# Mutating a minibinder against a SPOR domain-containing protein

The target is a SPOR domain-containing protein from Rhodobacterales.

Target sequence: PQTSSLDRPYIQIGIFSVEANANRTAQMMRDADLSPIVHEQSSSGRTFWRVVIGPAQTSAERNRMRETVRGLGFTDAYFVTN

Starting binder: GKIKTKEIKAPGYKKATVEAEKHEGFAVVKITAEDENGKEAVQKGRYDFKKKVLDPYILPKDIEEEEEEIVIIDFDEEELIKFLEEVAQ

Structure prediction before any mutation:
Amino acid sequence: PQTSSLDRPYIQIGIFSVEANANRTAQMMRDADLSPIVHEQSSSGRTFWRVVIGPAQTSAERNRMRETVRGLGFTDAYFVTN
Amino acid sequence: GKIKTKEIKAPGYKKATVEAEKHEGFAVVKITAEDENGKEAVQKGRYDFKKKVLDPYILPKDIEEEEEEIVIIDFDEEELIKFLEEVAQ
């Protein structure tokens, strides 16, 4: 498995309350040659789906990934640990 | 892009405001809802004009805190889609 020396090598796209929307977003990321991960999580009795991409190996790669997702309409994407 | 704004109904909140910015083929959507105490919840989305699909998503306000509270805004999706179709024109 590939690891990264970056402190926050993933980019969070969003947290979704509908699984189909998270999966559609992940497919958009795959179509853009990004590596999405969909995390199923629970909070206060509700289930959410968190979509991230990564891990990035370098800061330059991470910045390119962020700019790609911003161009797709996810303008608040930010760096996360996982 | 120009931002269009509309108030919509969101049960559990005293008001909710939708801001939509038109792009080529989609709109970037931000919903801000205010509860009775003046606390705000923010939800973001992307509306695809061709497929007529809204992908609402939620972003935490502060990513440096490990256990961010996740707030979901329940809103009248039909009212929201009607507005977003106007934005697409």

All structures and binding outcomes here were computed, and none was measured.

## 1. L59N

L59N yielded a binder predicted to grip the target far more firmly than the starting design, which could not be placed reliably. Asn59, in a binder loop, hydrogen-bonded to the target's Gln12 and Asp76 and the backbones of Ile13 and Asp76, and packed against Asp76 and Tyr78. This polar patch probably suited an amide, since leucine's side chain cannot hydrogen-bond. This design became the baseline.

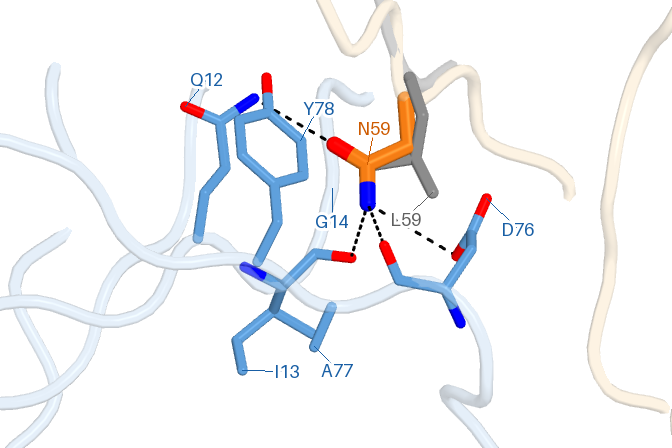
L59N near target Gln12, Ile13, Asp76 and Tyr78, with the old side chain gray, the new one orange and target residues blue. The close-ups each come from a single predicted structure, whose polar contacts are dashed; the description keeps to bonds found in a majority of the models.

## 2. D55W

The D55W variant engaged the target much less strongly than the baseline in the prediction, with no dependable pose. Asp55, on the binder's fifth strand, had touched target Asn21 and formed a salt bridge with Arg24. Bulky, uncharged tryptophan likely fitted poorly against that polar helix face.

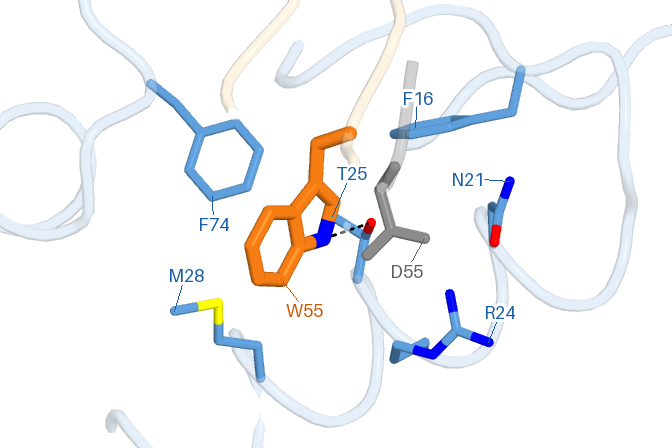
D55W beside target Asn21 and Arg24.

## 3. K44E/R46P

K44E/R46P was computed to be highly unfavorable for binding and left the pose uncertain. On the binder's fourth strand, Lys44 had paired with target Asp76, while Arg46 had packed against Met28 and Phe74 and hydrogen-bonded to the Leu72 backbone. Glutamate could repel Asp76, and proline could distort the strand, so either may be responsible.

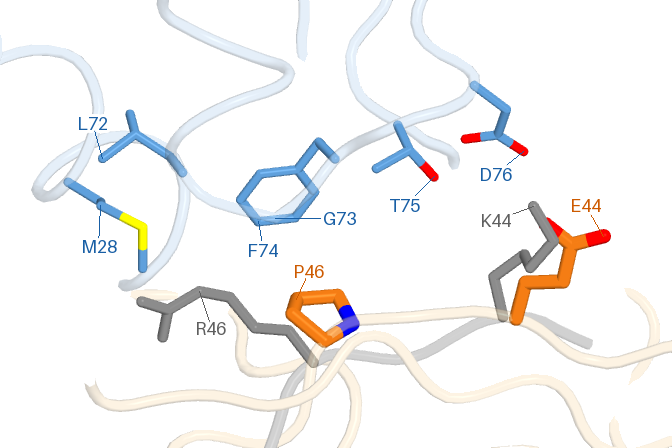
K44E/R46P laid onto the earlier pose, near target Met28, Leu72, Phe74 and Asp76.

## 4. V28T/I72V

Given V28T/I72V, predicted binding rose, and both mutations joined the baseline. Thr28, on the binder's third strand, touched target Gly73 as valine had. In a binder loop, Val72 kept isoleucine's contact with target Phe48 and added one with the target's Arg46, although binder Asn59 lost its bond to the Ile13 backbone. The smaller side chain may have settled in better, but neither mutation was tested alone.

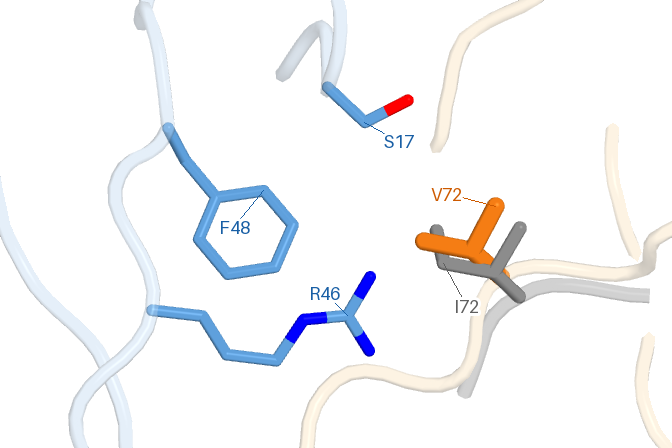
I72V beside target Ser17, Arg46 and Phe48.

## 5. I58R

I58R presumably made the binder far inferior to the baseline. Arginine kept this strand position's backbone-to-backbone hydrogen bond with target Ile15, and the binder's Ile70 backbone gained a bond to target Arg46. However, binder Asp55 lost contact with Asn21, and binder Val72 with Phe48. The long, charged side chain may have shifted how the binder sat.

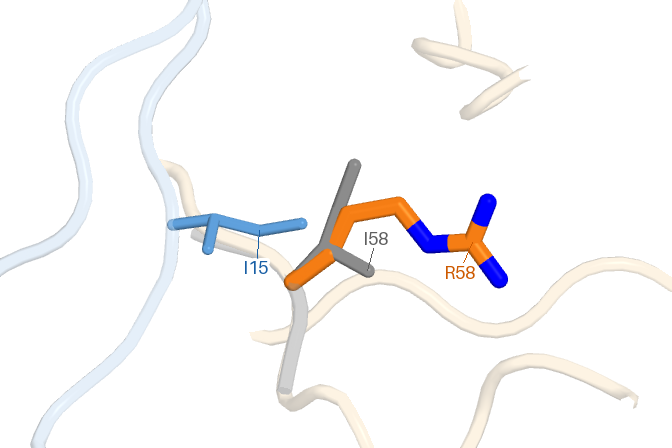
I58R beside target Ile15.

## 6. F26S/I58V

The F26S/I58V variant was expected to bind much more weakly than the baseline and had no reliable pose. Phe26, on the binder's third strand, had rested against target Leu72 and Gly73, a surface serine is probably too small to cover. Valine could in principle keep Ile58's backbone bond to target Ile15, though its own effect was not isolated.

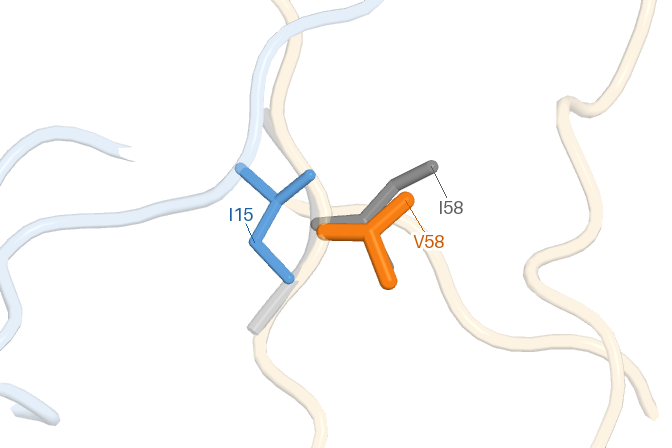
I58V beside target Ile15.

## 7. F26Y/T28Q

F26Y/T28Q gave a binder with a far looser predicted grip than the baseline and no settled placement. Binder Phe26 had touched target Leu72 and Gly73, and Thr28 had touched Gly73. Tyrosine adds a hydroxyl and glutamine adds length, either of which might crowd a close approach to glycine.

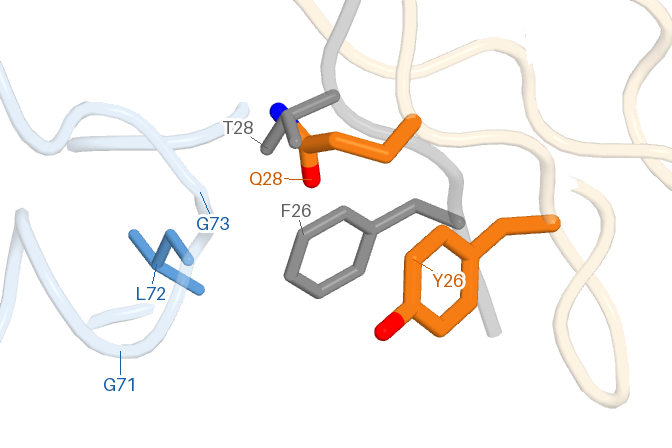
F26Y/T28Q near target Gly71, Leu72 and Gly73.

## 8. R46Q/V72E

The R46Q/V72E variant engaged the target much less strongly in the model, without a credible pose. Glutamine may have been too short to reproduce binder Arg46's contacts with target Met28, Leu72 and Phe74. Glutamate put a charge where Val72 had packed against target Phe48 and Arg46, and any attraction to that arginine was apparently insufficient.

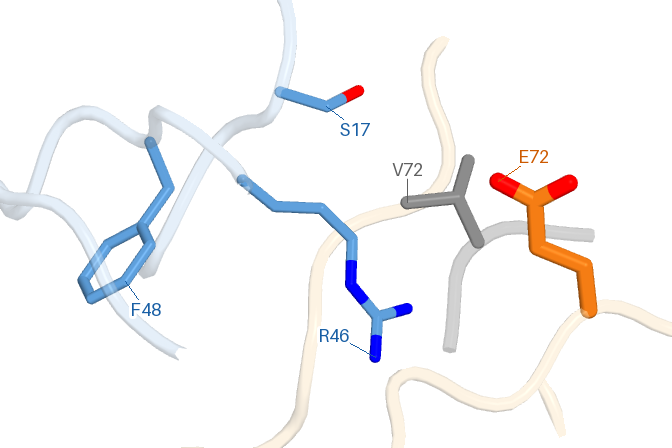
V72E near target Ser17, Arg46 and Phe48.

## 9. K44L/K61R

K44L/K61R was predicted to be roughly neutral for binding, so the baseline stayed. Leu44 touched target Asp76 but gave up lysine's salt bridge. In the binder's loop, where Lys61 had only grazed target Tyr78, Arg61 packed against it and gained a salt bridge and a backbone hydrogen bond with Asp76. Binder Ile58 and Asn59 also adjusted their contacts. One salt bridge plausibly replaced the other.

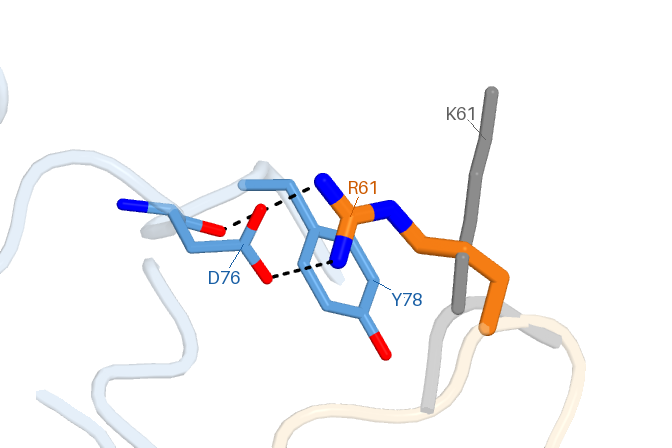
K61R beside target Asp76 and Tyr78.

## 10. I70V

With I70V, modelled binding dropped sharply. Ile70, in a binder loop, had reached target Ile15, Ser43 and Phe48, whereas valine reached only Phe48. Losing a single carbon seems to have left this largely hydrophobic patch underfilled.

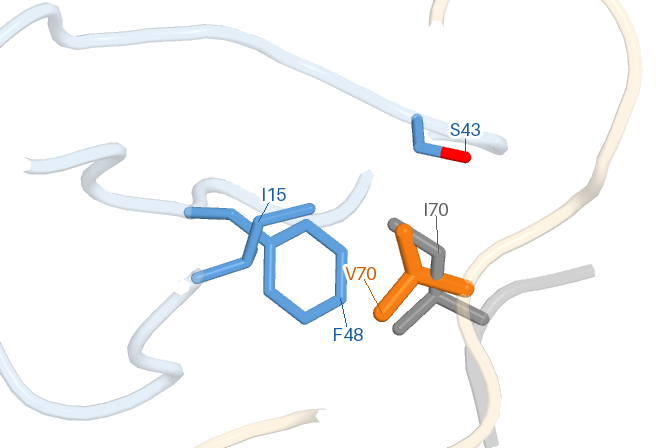
I70V among target Ile15, Ser43 and Phe48.

## 11. Y57Q/K61N

Y57Q/K61N presumably left the binder far inferior to the baseline, and its pose was unresolved. Tyr57, on the binder's fifth strand, had packed against target Phe16 and Phe74, while Lys61 had just brushed Tyr78. Losing the aromatic ring is the likelier cause, though the mutations were not separated.

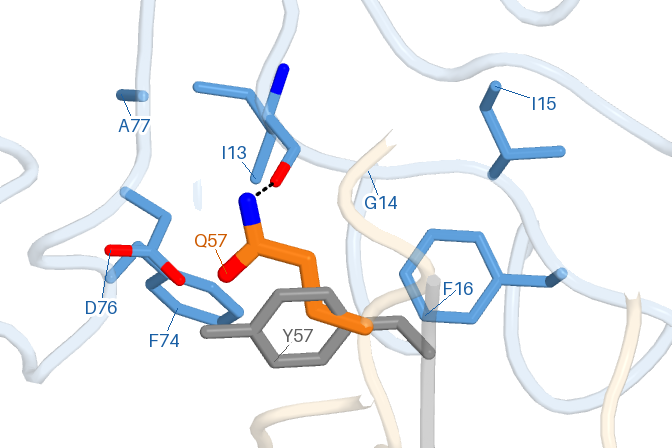
Y57Q near target Phe16, Phe74 and Asp76.

## 12. K44R/P60L

The K44R/P60L variant was expected to bind more strongly and became the baseline. Arg44 preserved the salt bridge to target Asp76. In the binder's loop, Leu60 packed on target Ile15 as proline had, but lost a backbone hydrogen bond to Tyr78. Binder Val72 gained a contact with Ser17. These modest shifts do not clearly explain the gain or assign it to either mutation.

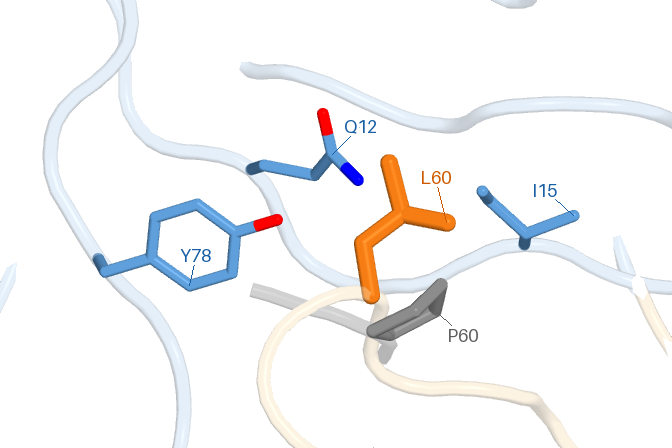
P60L near target Gln12, Ile15 and Tyr78.

## 13. R44P

R44P produced a binder predicted to hold the target far less firmly than the baseline, with no trustworthy pose. Proline cannot form arginine's salt bridge to target Asp76, and it lacks the backbone NH used in strand pairing. Since leucine had been tolerated here alongside Arg61, damage to the binder's strand may have added to the loss of charge.

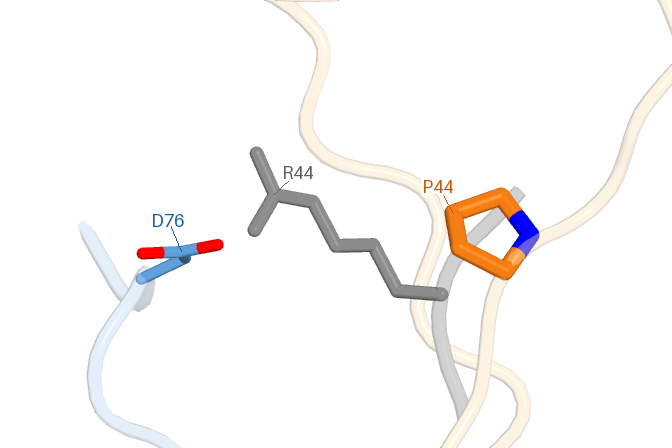
R44P beside target Asp76.

## 14. F26K/L60E

The F26K/L60E variant engaged the target much less strongly in the calculation and could not be placed with confidence. Binder Phe26 had packed against target Leu72 and Gly73, and Leu60 against Ile15. Both mutations put charges at nonpolar contacts, where shedding water is likely costly.

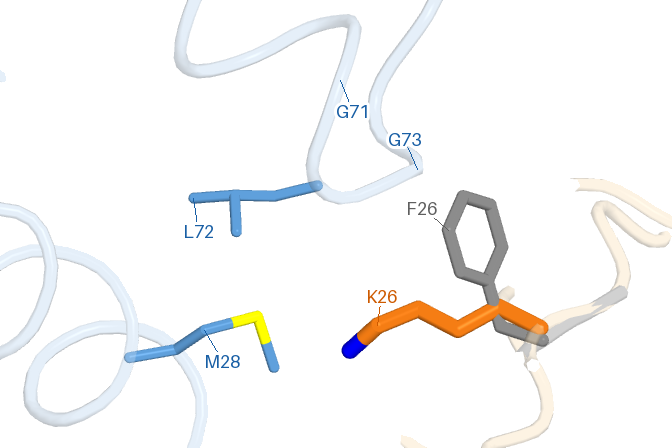
F26K laid onto the earlier pose, near target Leu72 and Gly73.

## 15. R46L

R46L was strongly unfavorable for predicted binding. Like the binder's arginine, leucine packed against target Met28 and Phe74, but it touched Gly73 instead of Leu72 and lost the hydrogen bond to the Leu72 backbone. This suggests the site needs both a long hydrocarbon stem and a donor at its tip.

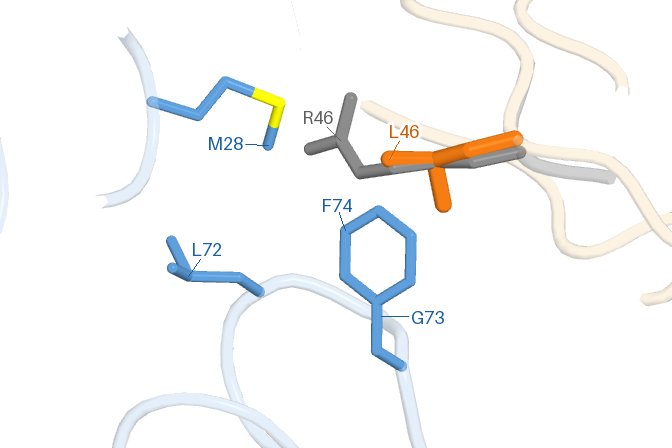
R46L among target Met28, Leu72, Gly73 and Phe74.

## 16. F26K/N59L

Given F26K/N59L, computed binding fell steeply and no convincing pose remained. Lysine replaced the binder's ring against target Leu72 and Gly73. Leucine removed Asn59's hydrogen bonds to the side chain and backbone of target Asp76. That reversed the first design's mutation and may have been enough by itself.

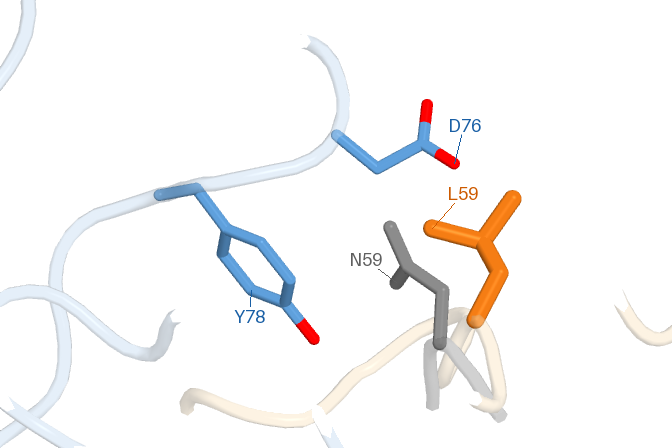
N59L near target Asp76 and Tyr78.

## 17. V72M

V72M presumably made the binder inferior to the baseline. Methionine kept valine's contacts with target Ser17 and Phe48 but lost the one with target Arg46, while binder Arg44 gained packing against Asp76. Isoleucine had also missed the target's Arg46, so compact valine may fit this spot best.

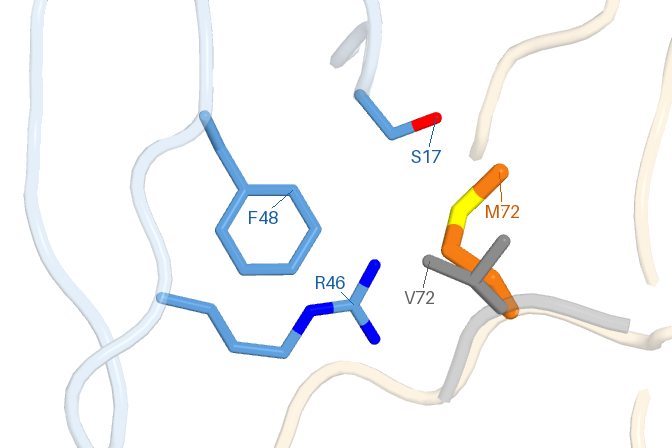
V72M beside target Ser17, Arg46 and Phe48.

## 18. D55E/Y57F

The D55E/Y57F variant was expected to show much weaker binding than the baseline and lacked a reliable pose. Binder Asp55 had touched target Asn21 and paired with Arg24, and glutamate's extra length may have misplaced the charge. Phenylalanine kept the ring that Tyr57 set against target Phe16 and Phe74, but lacked the hydroxyl for its hydrogen bond to Asp76. Either change could have mattered.

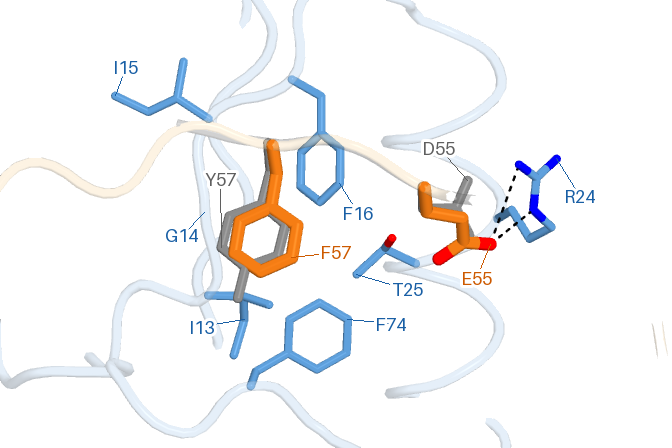
D55E/Y57F near target Phe16, Arg24 and Phe74.

## What this target wants from a binder

The best design was the twelfth, carrying V28T/K44R/N59's parent mutation L59N together with P60L/I72V. It had a confidently modelled interface and was predicted to bind far better than the start.

Final binder: GKIKTKEIKAPGYKKATVEAEKHEGFATVKITAEDENGKEAVQRGRYDFKKKVLDPYINLKDIEEEEEEIVVIDFDEEELIKFLEEVAQ

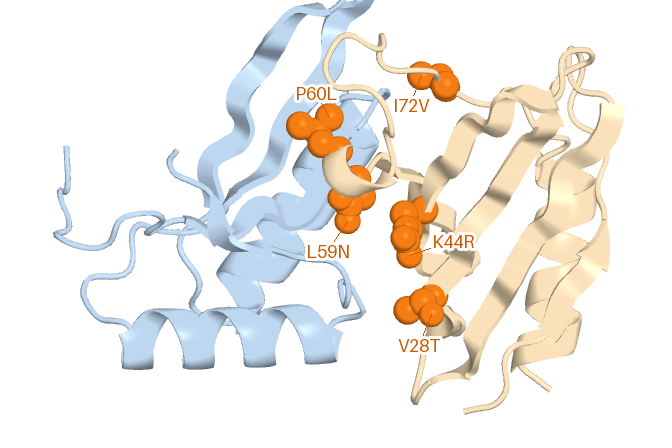
The final complex, with the target pale blue, the binder pale orange and side chains that differ from the start as orange spheres.

The predictions favor polar partners around target Asp76: asparagine at binder position 59, a positive charge from 44 or perhaps 61, and tyrosine at 57, whose ring also meets target Phe16 and Phe74. They favor binder Asp55 opposite target Arg24, and binder Arg46 lying along Met28 and Phe74 to reach the Leu72 backbone.

Nonpolar contacts appear to need closely matched shapes. Binder Ile70 spans target Ile15 and Phe48, Val72 sits against Phe48, and Leu60 touches Ile15, to which Ile58 bonds through its backbone. Binder Phe26 and Thr28 cover the area around target Gly73, though the evidence for these two and Leu60 comes only from paired mutations.

The predictions argue against proline in the binder's fourth strand, arginine at 58, charges at the nonpolar contacts, and purely hydrophobic replacements at 46, 55 or 59. Even small changes in size, such as trimming position 70 to valine, can carry a large predicted cost.